# Substitutions in a minibinder against FliS

The target is the bacterial flagellar secretion chaperone FliS.

Target sequence: MQNPQEVYMKKWLETASPVEIVIALYEKMESLLKDIVEMYEKEGENRDTKKEVELANRVSEILYYLKGTLDMKRGGEVAKNLNQFYGICISQLSKAMAEKNLELYKDLLKAIGEMKDAWQEVRKKTG

Starting binder sequence: MDELSELISRLFDAADEGDEDEIEDIEQEAEEKFNEAESSGNELKALIYKFLLALIDIFRSSR

Folding the sequences together gives this model.
Amino acid sequence: MQNPQEVYMKKWLETASPVEIVIALYEKMESLLKDIVEMYEKEGENRDTKKEVELANRVSEILYYLKGTLDMKRGGEVAKNLNQFYGICISQLSKAMAEKNLELYKDLLKAIGEMKDAWQEVRKKTG
Amino acid sequence: MDELSELISRLFDAADEGDEDEIEDIEQEAEEKFNEAESSGNELKALIYKFLLALIDIFRSSR
């Protein structure tokens, strides 16, 4: 029999989204943000700004999906914290685009990567 | 492995072993990281550690 702590986490994770889907979406966001960062670093002012907007909009769509699939009734404090996290991510992404701000993109990439690694550890320990 | 993942790994191991002192140490470390992020205005980092604190609270409240 699984210990109660693991049962609570599995139920919470399963009702929000399967952790495998969450990890895949984080991996996609990380890849898109890396592409944007590379674009700034290698091309600067000569970068394809239409492509940048396309990549950023895809990140935004993933963030809205993740936020919208949270189980706020059963997820408790974890779901509340994730909801705030995704909201701030969306706001910072919009600001990075509007200000053409590489450092805001890099900060977002770092945060997304850290959370991706956290989800991978959760899967490893609960799988 | 970054700091967050390491703390999560330690949390699961401590919970599996019933090591309540280690869970409290992990909580203290997470609180320090949260306070550091809050003080520096790093909202995303603060929310990352608040997520960890919420996980720890689940483990402690289900005993």
């Amino acid at each position: 029999m699984q210990n109660p702590q693991e049962v609570y986490m599995k139920k919470w994770l399963e009702t929000a989204s399967p952790v495998e889907i969450v990890i895949a979406l984080y991996e996609k966001m990380e890849s898109l943000l890396k592409d944007i960062v590379e674009m700034y670093e290698k091309e600067g002012e000569n970068r394809d700004t239409k492509k940048e907007v396309e990549l950023a909009n895809r990140v935004s769509e993933i963030l809205y999906y993740l936020k919208g699939t949270l189980d706020m009734k059963r997820g408790g404090e974890v779901a509340k914290n994730l909801n705030q996290f995704y909201g701030i991510c969306i706001s910072q992404l919009s600001k990075a685009m509007a200000e053409k701000n590489l450092e805001l993109y890099k900060d977002l990439l770092k945060a997304i990567g850290e959370m991706k690694d956290a989800w991978q550890e959760v899967r490893k320990k609960t799988g | 492995m970054d700091e967050l993942s390491e703390l999560i790994s330690r949390l699961f191991d401590a919970a599996d072993e019933g090591d309540e002192d280690e869970i409290e140490d992990i909580e203290q470390e997470a609180e320090e990281k949260f306070n550091e992020a809050e003080s520096s205005g790093n909202e995303l980092k603060a929310l990352i550690y608040k997520f960890l604190l919420a996980l720890i609270d689940i483990f402690r409240s289900s005993r």

Every structure and outcome here comes from computed predictions, not from measurement.

## Step 1: I48F+F59M

Does I48F+F59M help, hurt or make no difference? It hurts predicted binding badly. In the parent sequence (the best design so far), Ile48 on binder helix 3 fits against target Phe85, Ala111 and Met115, while binder Phe59 meets target Gln5 and Met9. The variant cannot be placed reliably. A rigid ring at 48 may crowd its site, but neither substitution is tested alone.

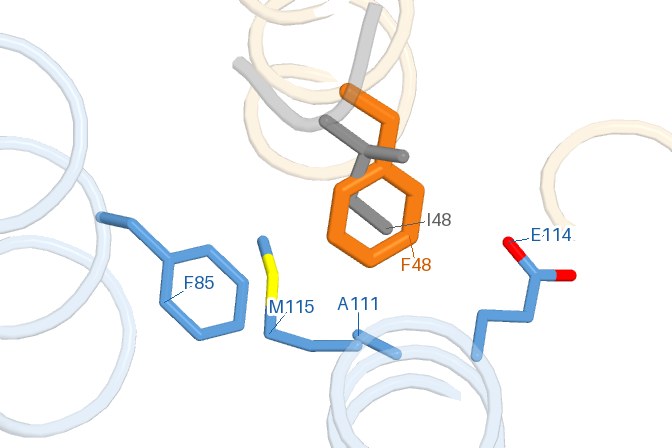
I48F beside target Phe85, Ala111 and Met115, with the old side chain gray, the new one orange and target residues blue. These views use one predicted model apiece and draw its polar contacts as dashes; some don't hold up in repeat predictions, and the text doesn't count them.

## Step 2: A54M

Is A54M worth synthesizing for tighter binding? No, it is predicted to bind worse. Ala54 on binder helix 3 rests against target Glu77 and Val78. Methionine also reaches target Asn81, whose backbone hydrogen bond with the binder shifts from Lys50 to Leu47. The extra contact may reflect crowding.

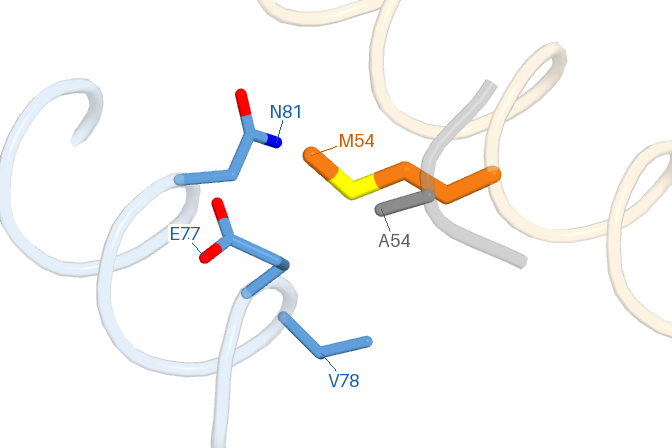
A54M with target Glu77, Val78 and Asn81.

## Step 3: I8Q

If we introduce I8Q, should the binder improve? No, expect a steep decline. Ile8 on binder helix 1 lies against target Ala118 and Glu121, and with glutamine no dependable complex emerges. A polar amide is probably a poor replacement for hydrocarbon here.

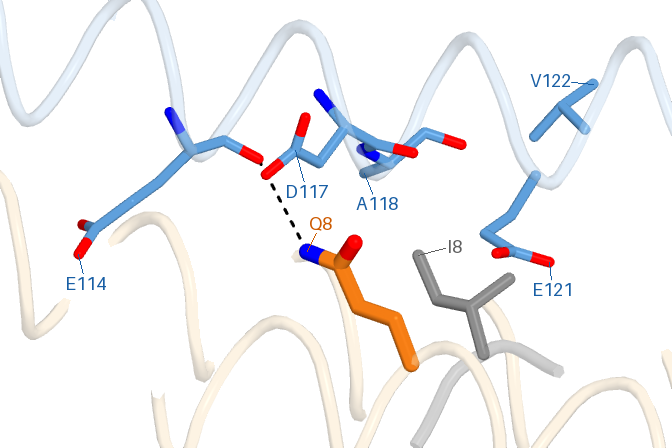
I8Q near target Ala118, Glu121 and Val122.

## Step 4: F12L+A54M+F59H

How does F12L+A54M+F59H rate? It hurts predicted binding. In the parent sequence, Phe12 on helix 1 spans target Met9, Val122, Lys125 and Thr126, a surface leucine may be too small to cover. The variant's placement is uncertain, however, and A54M is already unfavorable alone, so the blame cannot be divided.

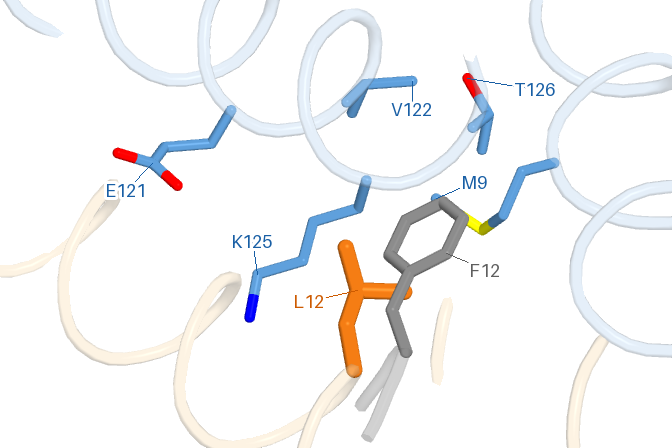
F12L with target Met9, Val122, Lys125 and Thr126.

## Step 5: L47V+F51T+F59N

Is L47V+F51T+F59N worth making? No, it is predicted to bind far worse. Binder Leu47 normally covers target Gln84, Phe85 and Ile88, and binder Phe51 sits among target Val78, Leu82 and Met115. All three substitutions strip hydrophobic bulk from helix 3, which may be why no convincing bound arrangement appears.

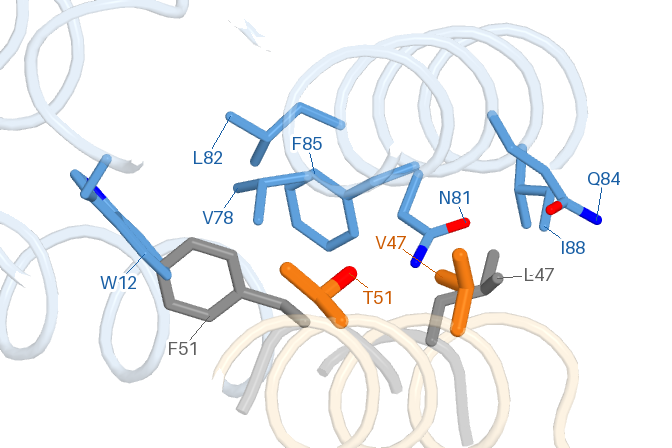
F51T and L47V facing target Val78, Leu82, Phe85 and Ile88.

## Step 6: I8V+R63Q

Should I8V+R63Q improve the binder? No, expect no meaningful change. Binder Val8 keeps target Glu121 but loses Ala118, and the binder's last residue only grazes target Gln5 either way. Elsewhere, some polar contacts give way to packing. Compared with I8Q, this suggests that position 8 tolerates shortening better than polarity. Neither substitution is kept.

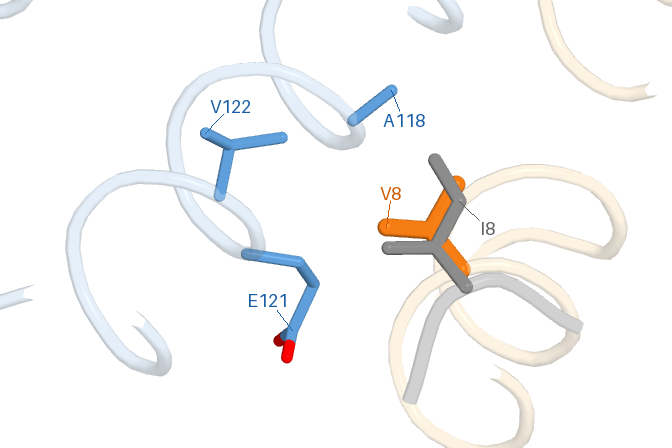
I8V beside target Ala118, Glu121 and Val122.

## Step 7: S5A+I48M

Is S5A+I48M helpful, harmful or neutral? It helps predicted binding, and both substitutions enter the parent sequence. Binder Ser5 hydrogen-bonds to the backbone of target Asp117 and Ala118, whereas alanine, a good helix former, simply rests on Asp117. Binder Met48 retains target Phe85, Ala111 and Met115 and adds Glu114, which loses its salt bridge to binder Lys45. Flexible methionine may follow this surface better, though either substitution could supply the gain.

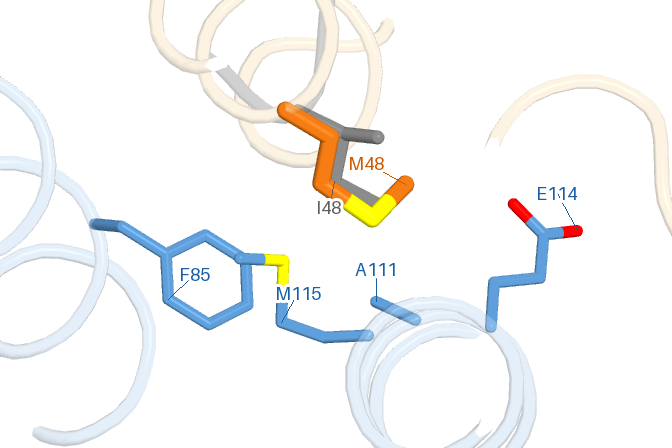
I48M among target Phe85, Ala111, Glu114 and Met115.

## Step 8: L4Q+L44A+K45Q

Would L4Q+L44A+K45Q be worth synthesizing? No, expect much weaker binding. Binder Leu4 touches target Ala118, and binder Leu44 nestles among target Phe85, Ile88, Cys89, Leu108 and Ala111. The variant has no trustworthy placement. Losing both leucines probably outweighs any relief from removing binder Lys45's positive charge near target Lys110.

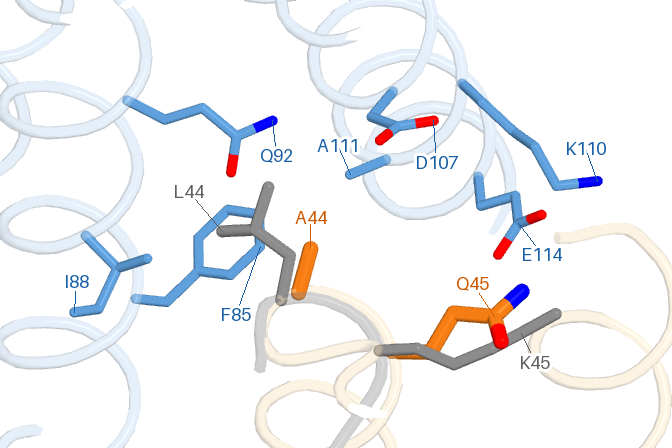
L44A and K45Q laid onto the earlier design's pose, near target Phe85, Ile88, Lys110 and Ala111.

## Step 9: L44V

If we introduce L44V, should binding improve? No, expect a large drop. At this helix 3 position, valine still touches target Phe85 and Ala111 but no longer reaches Ile88, Cys89 or Leu108. Being hydrophobic is apparently not enough: the pocket seems to need leucine's length.

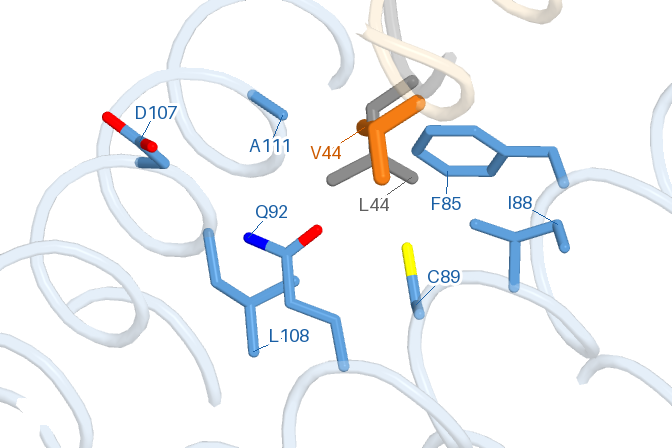
L44V with target Phe85, Ile88, Cys89, Leu108 and Ala111.

## Step 10: D2S+A5L+A15K

Does D2S+A5L+A15K help, hurt or do neither? It severely hurts predicted binding. Beforehand, binder Asp2 touches target Glu114, binder Ala5 touches target Asp117, and binder Ala15 makes a backbone hydrogen bond to target Asn3. Larger side chains on helix 1 might obstruct its approach, but without a reliable model of the variant the cause stays open.

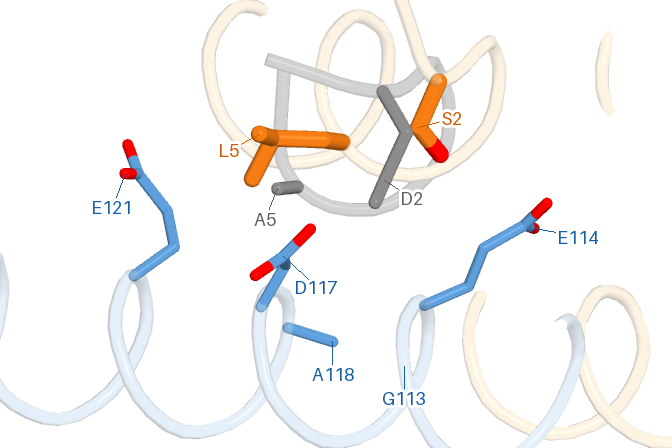
A5L and D2S near target Glu114, Asp117 and Ala118.

## Step 11: K50G

Is K50G worth making for tighter binding? Yes, the predicted gain is large, and it joins the parent sequence. Gly50 on binder helix 3 only brushes target Asn81, and the backbone hydrogen bond to that residue passes from binder Lys50 to Leu47. The same switch accompanies the unfavorable A54M, so it cannot explain the gain alone. Removing the long side chain may let the helix settle more comfortably.

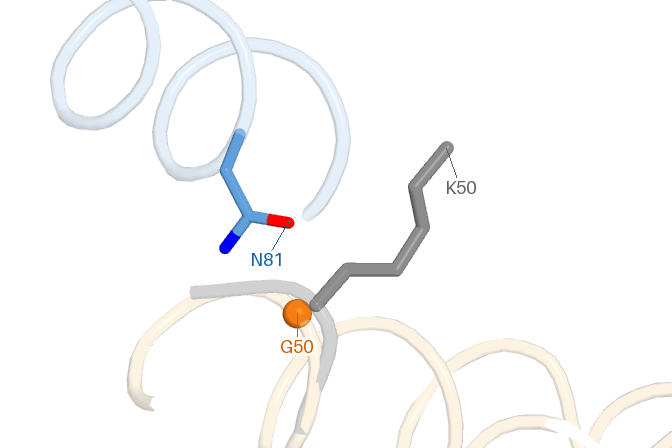
K50G beside target Asn81.

## Step 12: D2P+A54M+F59H

Should we expect D2P+A54M+F59H to improve binding? No, expect a sharp decline. Binder Pro2 touches target Asp117 instead of Glu114, and binder Met54 again extends to target Asn81. Binder His59 loses phenylalanine's packing against target Gln5 and Met9. Crowding at 54 and lost contact at 59 could both contribute.

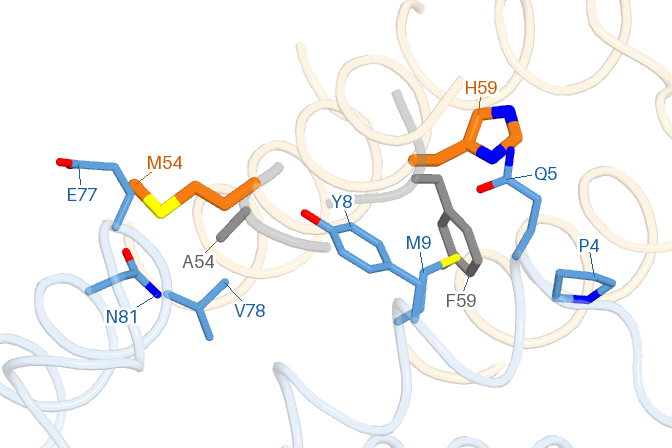
A54M and F59H with target Gln5, Met9, Glu77, Val78 and Asn81.

## Step 13: R63Q

How does R63Q rate? It is neutral in the prediction and is not kept. Neither arginine nor glutamine holds a lasting target contact from the binder's tail, so the charge there appears to matter little.

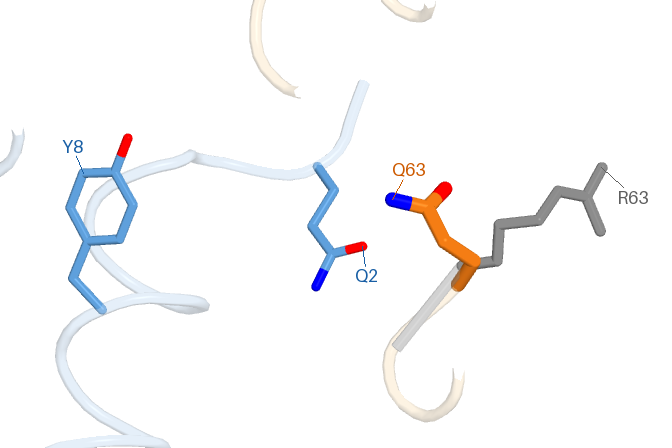
R63Q with target Gln2 and Tyr8.

## Step 14: L4P+F12L

Does L4P+F12L merit synthesis? No, its predicted binding is far worse. Binder Leu4 and Phe12 normally lay helix 1 against target residues including Ala118 and Val122, and the variant finds no clear binding position. Proline may disrupt the helix, while leucine offers less surface than phenylalanine.

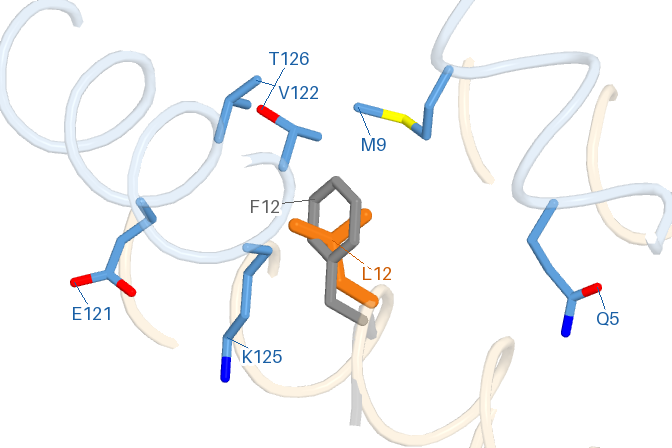
F12L near target Met9, Val122, Lys125 and Thr126.

## Step 15: A54M+I58Q

If we introduce A54M+I58Q, should the binder improve? No, expect a large decline. Ile58 on binder helix 3 contacts target Tyr8, Trp12 and Val78, whereas glutamine only skims the latter two. Binder Met54 stays against target Glu77 and Val78. The lost packing may matter, but glutamine's effect cannot be separated from that of A54M.

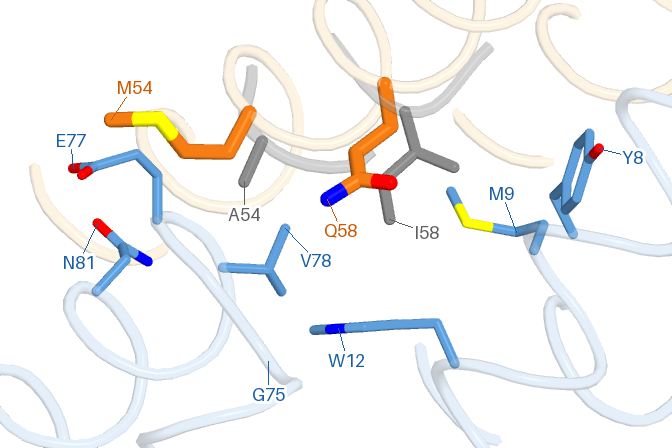
I58Q and A54M facing target Tyr8, Trp12, Glu77 and Val78.

## Step 16: L4R

Is L4R helpful, harmful or neutral? It is predicted to be very harmful. Binder Leu4 lies against the methyl group of target Ala118, and with arginine the complex becomes uncertain. Despite acidic target residues nearby, this spot seems to favor a nonpolar side chain.

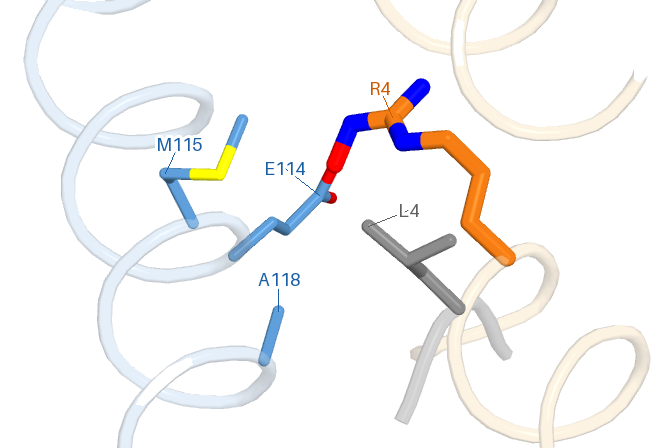
L4R beside target Glu114, Met115 and Ala118.

## Step 17: F12L

Is F12L alone worth synthesizing? No, it is expected to bind much more weakly. Binder Leu12 keeps target Lys125 but loses Met9, Val122 and Thr126. This single substitution supports the idea that the broad aromatic ring bridges a surface leucine cannot.

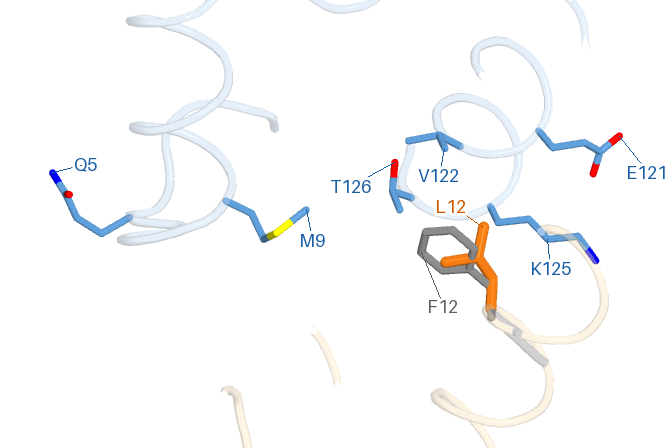
F12L facing target Met9, Val122, Lys125 and Thr126.

## Step 18: A54L

Should A54L improve the binder? No, expect a decline. Like methionine, leucine adds target Asn81 to the contacts with Glu77 and Val78. Meanwhile binder Leu47 loses target Ile88, which suggests that bulk at 54 nudges helix 3 out of place.

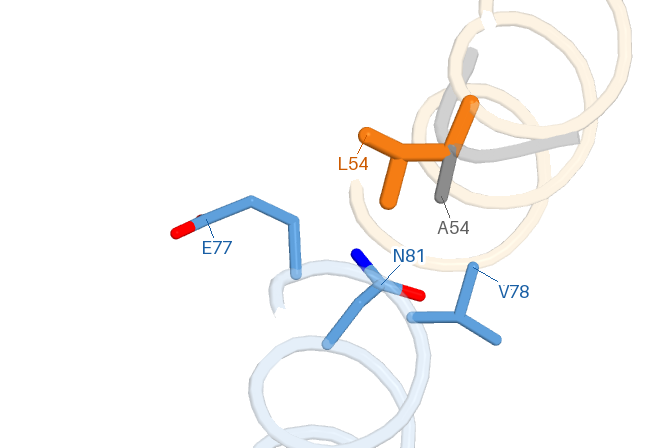
A54L with target Glu77, Val78 and Asn81.

## Step 19: I58Q+S61A+R63Q

Does I58Q+S61A+R63Q help, hurt or make no difference? It helps predicted binding, and all three substitutions are kept. Binder Gln58 retains target Trp12 but gives up Tyr8 and Val78, while binder positions 61 and 63 have no persistent contact before or after. These contacts do not explain the gain. Ala61 may stabilize helix 3, but it is never tested alone. I58Q also appears in an unfavorable pairing with A54M, so it cannot be judged a benefit by itself.

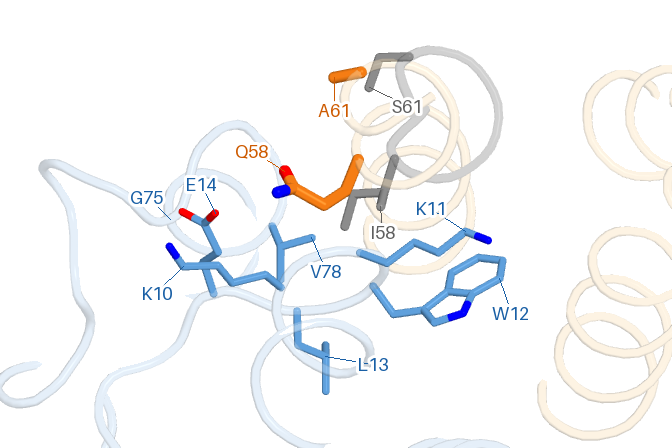
I58Q and S61A near target Trp12, Leu13, Gly75 and Val78.

## What FliS wants from a binder

The best design carries S5A+I48M+K50G+I58Q+S61A+R63Q. It has a confidently modelled interface and is predicted to bind far better than the start.

Final sequence: MDELAELISRLFDAADEGDEDEIEDIEQEAEEKFNEAESSGNELKALMYGFLLALIDQFRASQ

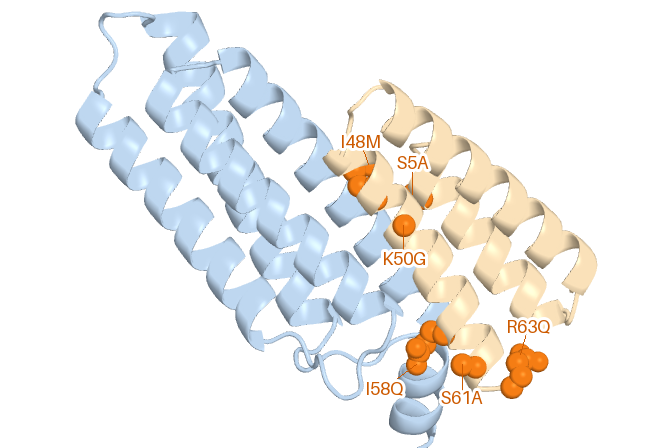
The final complex, with the target pale blue, the binder pale orange and side chains that differ from the start as orange spheres.

The predictions favor a hydrophobic face on binder helix 3. Leu44 needs its reach toward target Ile88, Cys89 and Leu108. Binder Leu47 and flexible Met48 cover target Phe85, while aromatic Phe51 meets target Val78, Leu82, Met115, Trp119 and Val122, though positions 47, 48 and 51 are varied only in combinations. Near target Glu77, Val78 and Asn81, small binder residues fare best: glycine at 50 and alanine at 54.

On binder helix 1, the predictions favor leucine at 4 and isoleucine or valine at 8, along target Ala118 and Glu121, and phenylalanine at 12 against target Val122, Lys125 and Thr126. Binder Ser9 and Asp13 add modelled polar contacts to target Lys125, although neither is tested.

The changes to avoid, by these predictions, are shrinking binder Leu44 or Phe12, putting a charge at 4 or a polar amide at 8, and enlarging Ala54, even when the larger residue touches more of the target.